Our target is a TetR C-terminal domain-containing protein from Streptosporangiaceae, a relative of the tetracycline repressor. Its site is a largely nonpolar surface formed by several helices and bordered by loops. Everything we say about structure and binding comes from prediction, and none of it has been measured.

Here is the target: MFAQVELPDPGLPWQEQIRSAALSMYRAFRRHPVVPLALVTDRANPTSVQAMSRVDALVGALYAGGFDDEGAWRALGAVNALVYGSLSLSTGGFAGNTQEHAGAAGVEAYITELNPVALPHFSRLLRWTRGGGVDPEADFTQALDTLIRGLEDS

And here is the starting minibinder, 65 residues long: SREWLFVFIIMLEYSATDHENKEPLEVLRQSISGILRRFGPRMKNPFHRQFLLSTRAKVEEEIAQ

This is the structural model for those sequences.
């Protein structure tokens, strides 16, 4: 059984290539979580920076989609920020970002103590989050599709 | 700052790597190590360097299993 490593299909529109890459990045770090390290000694072995063919293909897709240099730069930056930020929100301590752990009991106590008369909108929203409607991957996917539509319209 | 490109590149390579196969994991580990050696001392954003270190540590853990 040989696992196959594939580049994105360069014939696909930039929207599909970006979406596939971003989803793959999000899912890989959810399936293989990275925890923050305490500061440790660097034990890097000598090696060259390997060929950047995957990122080069994505940049090529953006240029083929009509982005200029500045547009392609901003699109990649936006995708990077979304993937990194979404992982940081949904996984405590992702990649050196130490998310404070309040525990489920702490969050429940906080929600219960909110004054719904003084804070009617925030209280309503937070009580909705108890109902099991929160789905981090669905939230990421919706944000990604919104981002892609925004990049398309610009 | 262009440092976030190294985060993006490694996120992309991480997603493309077969995490059940030690050979591509070793290639990935070496790529992260190369970025850290060449660019790590000049990185100004501590989260970028921490991301690379933490991701390499995870890959090393996977290789060891």
């Amino acid at each position: 059984m040989f696992a196959q490593v594939e580049l994105p299909d360069p014939g696909l529109p930039w929207q599909e290539q970006i979406r596939s890459a971003a989803l793959s990045m999000y899912r890989a770090f959810r399936r293989h979580p990275v925890v923050p390290l305490a500061l440790v000694t660097d034990r890097a072995n000598p090696t060259s920076v390997q060929a950047m063919s995957r990122v080069d293909a994505l940049v090529g897709a953006l240029y083929a989609g009509g982005f200029d240099d500045e547009g392609a730069w901003r699109a990649l930056g936006a995708v990077n920020a979304l993937v990194y930020g979404s992982l940081s929100l949904s996984t405590g301590g992702f990649a050196g970002n130490t998310q404070e752990h309040a525990g489920a009991a702490g969050v429940e106590a906080y929600i219960t103590e909110l004054n719904p008369v003084a804070l009617p909108h925030f209280s309503r929203l937070l009580r909705w989050t108890r109902g099991g409607g929160v789905d981090p991957e669905a939230d990421f996917t919706q944000a990604l599709d919104t981002l892609i539509r925004g990049l398309e319209d610009s | 700052s262009r440092e976030w490109l190294f985060v993006f590149i490694i996120m992309l390579e991480y997603s493309a790597t077969d995490h059940e196969n030690k050979e591509p994991l070793e290639v990935l580990r070496q790529s992260i190590s190369g970025i850290l050696r060449r660019f790590g001392p000049r990185m100004k954003n501590p989260f970028h360097r921490q991301f690379l270190l933490s991701t390499r540590a995870k890959v090393e853990e996977e290789i060891a299993q």

The binder's first helix lies along the target's helices, while its third meets a long loop, around target H32 to D42. Each trial mutates the best design so far, which we call the working design.

We begin with H19F/S54A/E60I, which ranks better and becomes the working design. In the binder's loop, phenylalanine takes over histidine's contact with target H32. On helix 3, A54 gives up a hydrogen bond to the backbone of target L37, and I60 grazes target V40. Binder R29 also gains a salt bridge with target D42. A less polar face may suit this loop, though we cannot credit any single mutation.

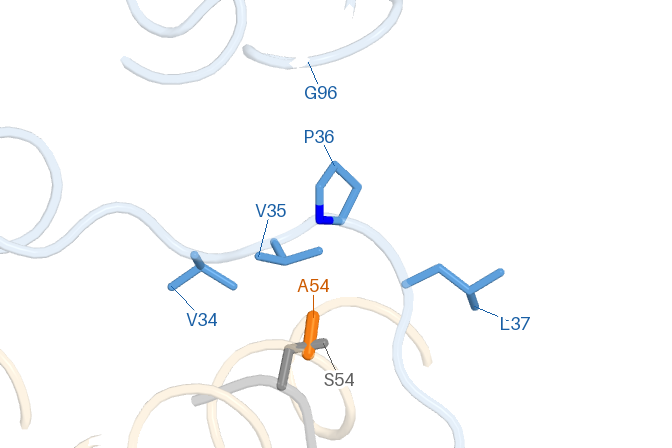
S54A near target V34 to L37, with the old side chain gray, the new one orange and target residues blue. Throughout, dashed lines are the polar contacts of just the one model drawn; the text follows the consensus of the predictions, so the two can differ.

With F19I/Q30A/Q50L/R56Q, predicted affinity is far lower. Binder F19 had rested on target H32 and binder R56 had paired with target D42, while the two glutamines made little or no contact. The variant cannot be placed reliably, so the cause stays open.

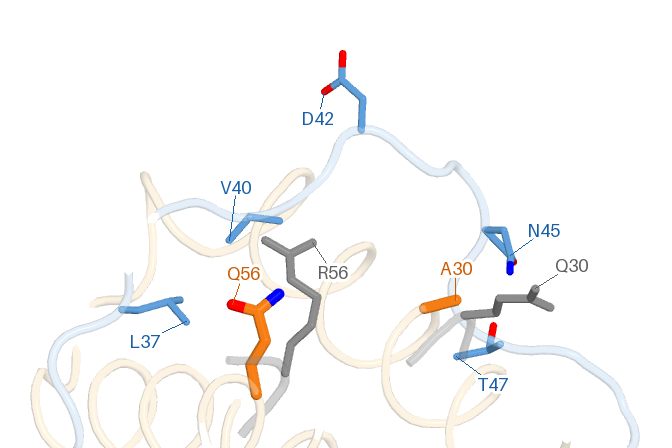
R56Q and Q30A, with target V40, D42 and N45.

Next, W4S/M11Q/Y14N is predicted to destabilize the complex greatly. These helix 1 residues had covered much of the site, including target W73, L76, M25, F29 and H32. Smaller or more polar replacements probably cannot cover that oily surface, and no clear binding geometry emerges.

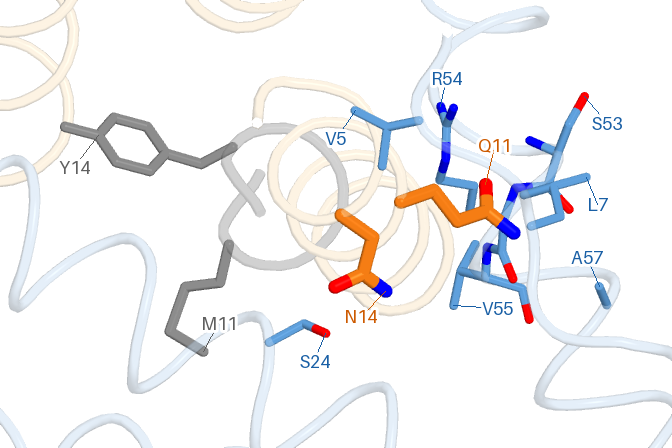
Y14N and M11Q, overlaid on the earlier pose, with target S24, R54 and V55.

I9V/L12P/N21Q ranks far worse, with no dependable placement. Binder I9 had touched target M52 and V55, and binder L12 had nestled among target M25, R54, V55 and L58. Proline likely sacrifices that packing and distorts helix 1 too.

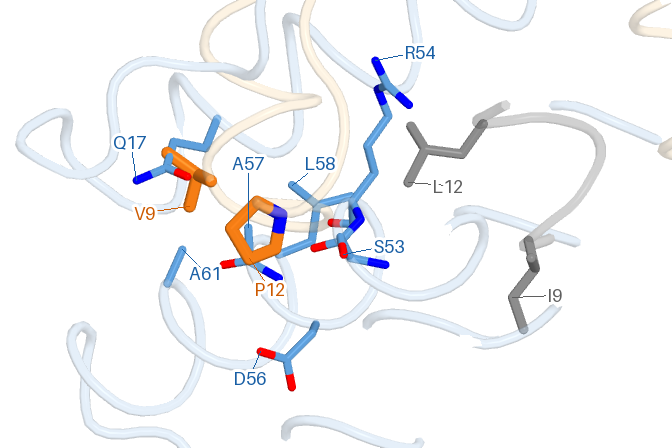
L12P and I9V, overlaid on the earlier pose, with target R54 and L58.

Now take V7L/R56L: predicted affinity increases sharply, and we keep both mutations. On helix 1, the longer L7 settles against target Y84, which valine only brushed. On helix 3, L56 trades a salt bridge with target D42 for packing against target V40. Together, the nonpolar contacts seem to outweigh the lost charge pair.

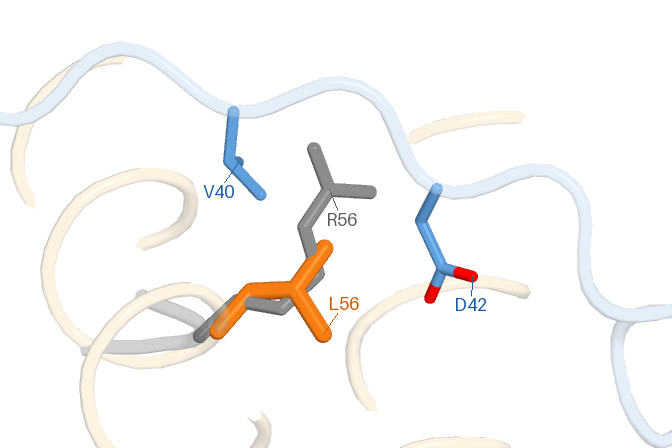
R56L beside target V40 and D42.

A54M/A57Y ranks far worse than this new working design. Both alanines sit on helix 3, one against target V34 and the other just reaching target A38 and V40. The variant finds no convincing position, perhaps because bulky side chains hold the helix away from the loop.

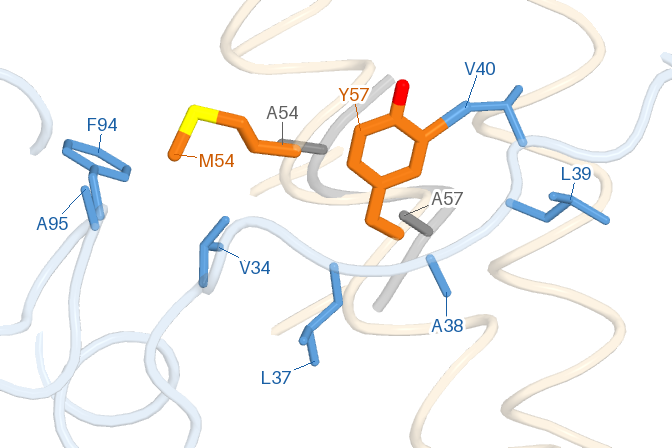
A57Y and A54M, with target V34, A38 and V40.

For N21S/F47Y/L56V/A57E, predicted affinity decreases steeply. The contacts explain little: binder V56 still meets target V40, and binder Y47 still skims target Y84. One possibility is that binder E57 brings an unpaired charge too near nonpolar target A38, L39 and V40.

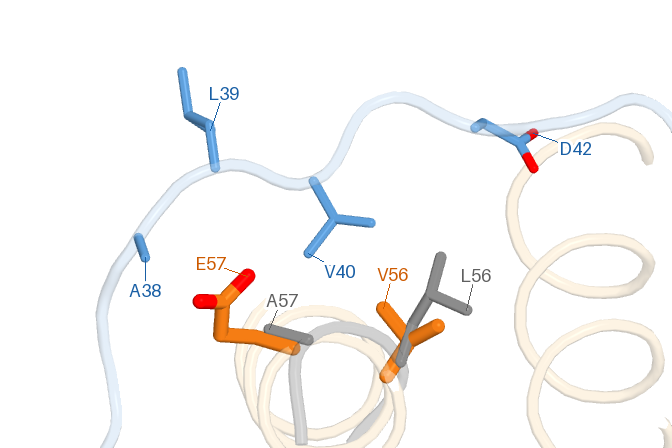
A57E and L56V, with target A38, L39, V40 and D42.

P24A/L53E is predicted to destabilize the complex. Binder position 24 loses a faint contact with target Q4. On helix 3, a leucine grazing target V40 becomes a glutamate grazing target A38 and L39, and neighboring binder A54 loses its packing against target V34. Again, charge beside this nonpolar stretch may be the cost.

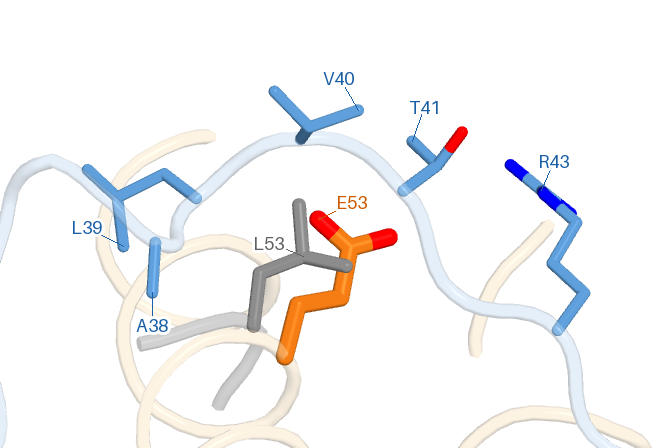
L53E near target A38, L39 and V40.

When we try I9V/L12D, predicted affinity is much lower, and the binder's position is uncertain. Aspartate puts a charge where leucine lay against target M25, V55 and L58, which would be costly to bury. We cannot separate that from shortening binder I9.

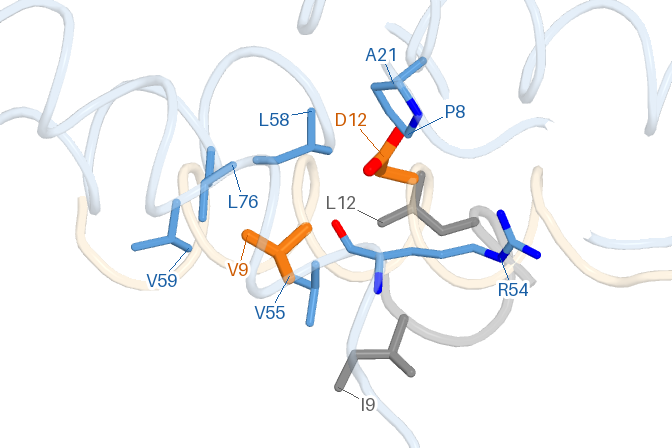
L12D and I9V, overlaid on the earlier pose, with target R54, V55 and L58.

M11G/T17H/Q30W/S33K ranks far worse and yields no trustworthy structure of the complex. Binder M11 had packed against target M25, F29 and V83, whereas the other three positions had light contacts at most. Glycine removes that side chain and tends to loosen helices, making it a reasonable suspect.

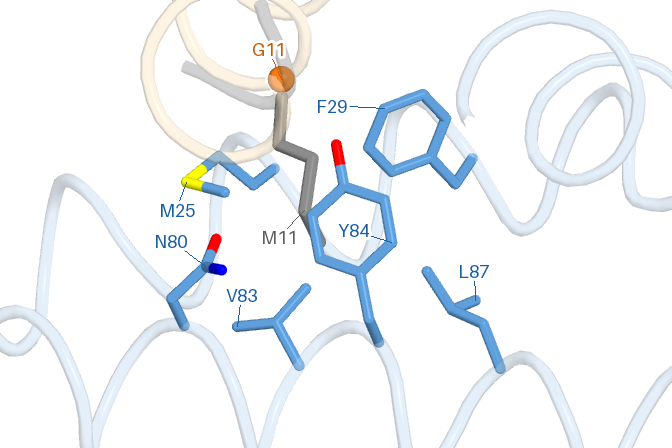
M11G among target M25, F29, V83 and Y84.

A16N/P24S/S31T/R37W is predicted to stabilize the complex, so all four mutations go forward. At the end of helix 1, N16 retains alanine's contact with target R54 and adds a hydrogen bond, for which its amide is well suited. On helix 2, W37 lies against target A44, where arginine had met target P46, and positions 24 and 31 lose marginal contacts. The backbone of binder F8 also gains a hydrogen bond to target N80. Any of these gains could contribute.

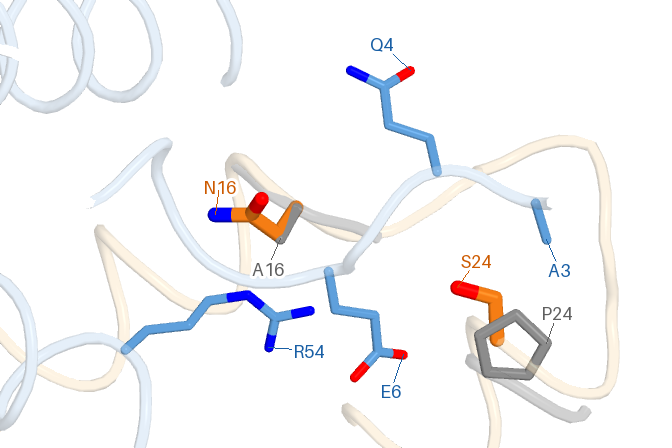
A16N and P24S, with target Q4, E6 and R54.

With L7T/K58I, predicted affinity decreases greatly. Binder T7 hydrogen-bonds to target N80 instead of packing against target Y84, and binder I58 keeps target H32 but exchanges V34 for P33. The whole binder shifts, and its Y14 loses a hydrogen bond to the backbone of target H32. The new contacts apparently cannot compensate.

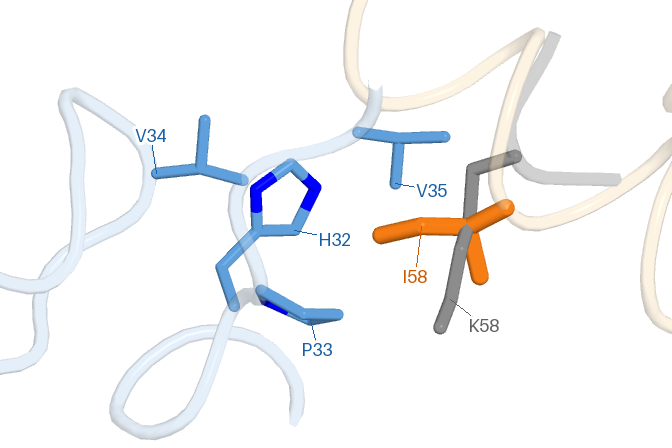
K58I beside target H32, P33 and V34.

L12Q/E13K/Q50F is predicted to destabilize the complex severely, leaving no reliable arrangement. Glutamine makes the binder's contact with target V55 and L58 polar, while lysine replaces the salt-bridge partner of target R54 with a like charge. Either could hurt; binder Q50 had only brushed target L37.

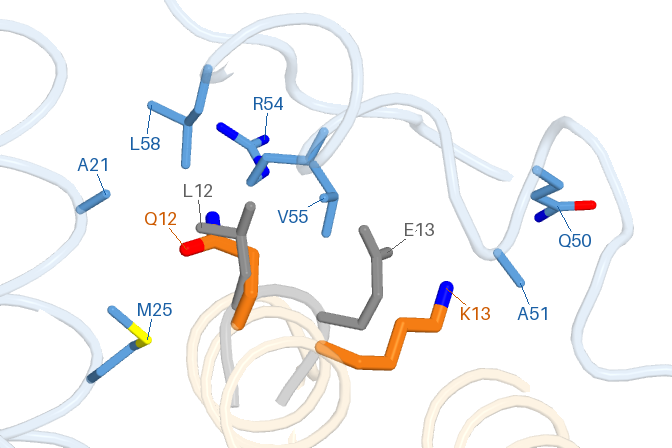
L12Q and E13K, with target R54, V55 and L58.

T31D/A54S/T55V ranks worse. On helix 2, D31 gains hydrogen bonds to target S48; on helix 3, V55 packs against target F29 and S54 stays in light contact. But binder E13 loses its salt bridge with target R54, binder L12 leaves target L58, and binder F8 loses its bond to target N80. The gains seem to come at helix 1's expense.

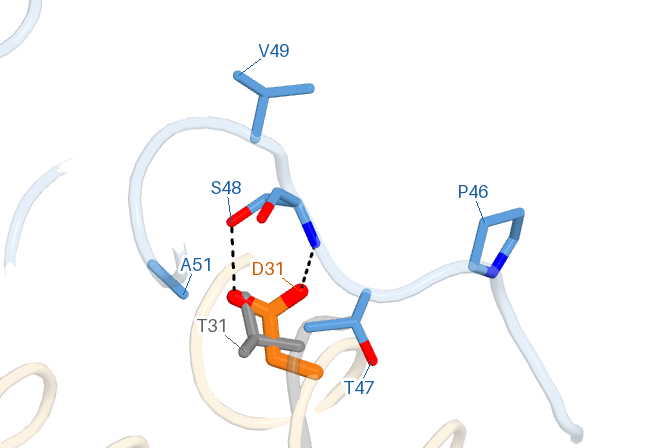
T31D near target T47 and S48.

For F8W/S33G/A57V, predicted affinity is far lower. Binder W8 occupies much the same pocket as phenylalanine, exchanging target V55 for V79 and bonding to the backbone of target L76. Binder V57 now presses on target L37 and V40, while binder L56 loses V40. The contacts alone do not explain so large a drop; crowding, or a glycine loosening helix 2, might.

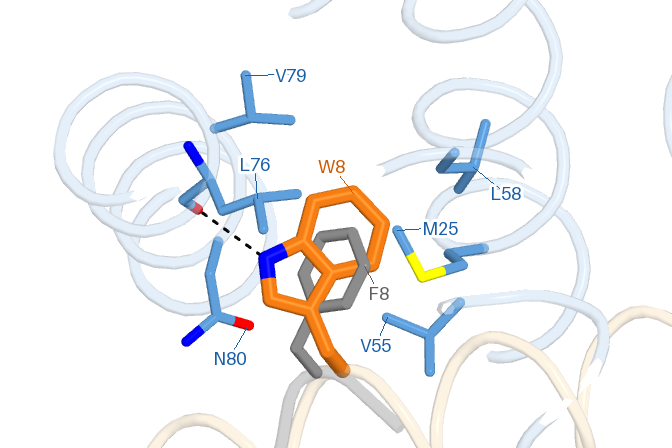
F8W among target M25, V55, L76 and V79.

R29S/W37T ranks far worse. Both positions lie on helix 2, where S29 loses the salt bridge with target D42 and T37 still touches target A44 with a much smaller side chain. The missing charge pair, the reduced surface or both may be responsible.

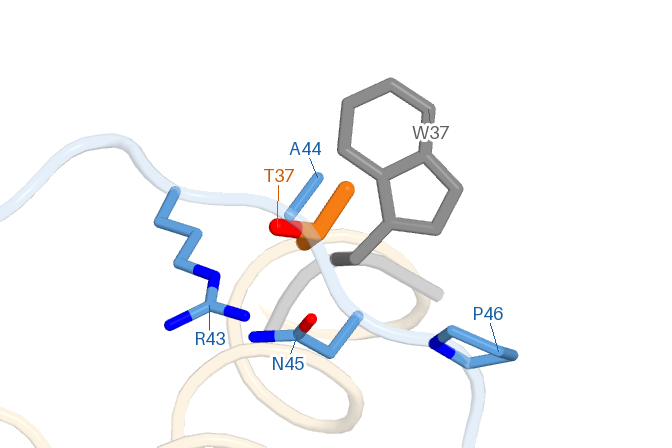
W37T beside target R43, A44 and N45.

The best design therefore carries V7L/A16N/H19F/P24S/S31T/R37W/S54A/R56L/E60I. It ranks far better than the start, and its interface is predicted with confidence.

Its sequence is: SREWLFLFIIMLEYSNTDFENKESLEVLRQTISGILWRFGPRMKNPFHRQFLLATLAKVIEEIAQ

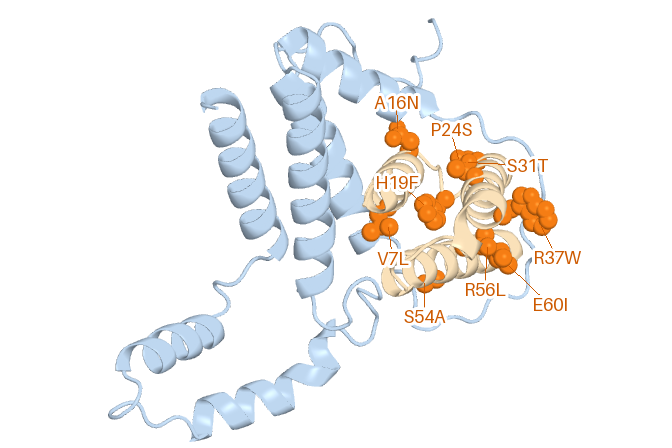
The whole final complex, with the target pale blue, the binder pale orange and side chains that differ from the start as orange spheres.

So what does this target want? The predictions favor a first helix with large nonpolar side chains: binder W4 against target W73, binder L7 against target Y84, and binder F8, M11, L12 and Y14 across target M25, F29, V55 and L58. Around that core they favor polar partners, with binder E13 and N16 meeting target R54 and binder R29 meeting target D42.

Along the target's loop, the favored binder offers hydrophobic F19, W37, L56 and I60, retains K58, and stays small at 54 and 57. Since the mutations came in groups, the warnings are inferences: avoid polar or helix-breaking residues in the core of helix 1, extra bulk at binder positions 8, 54 and 57, and glutamate facing target A38 to V40.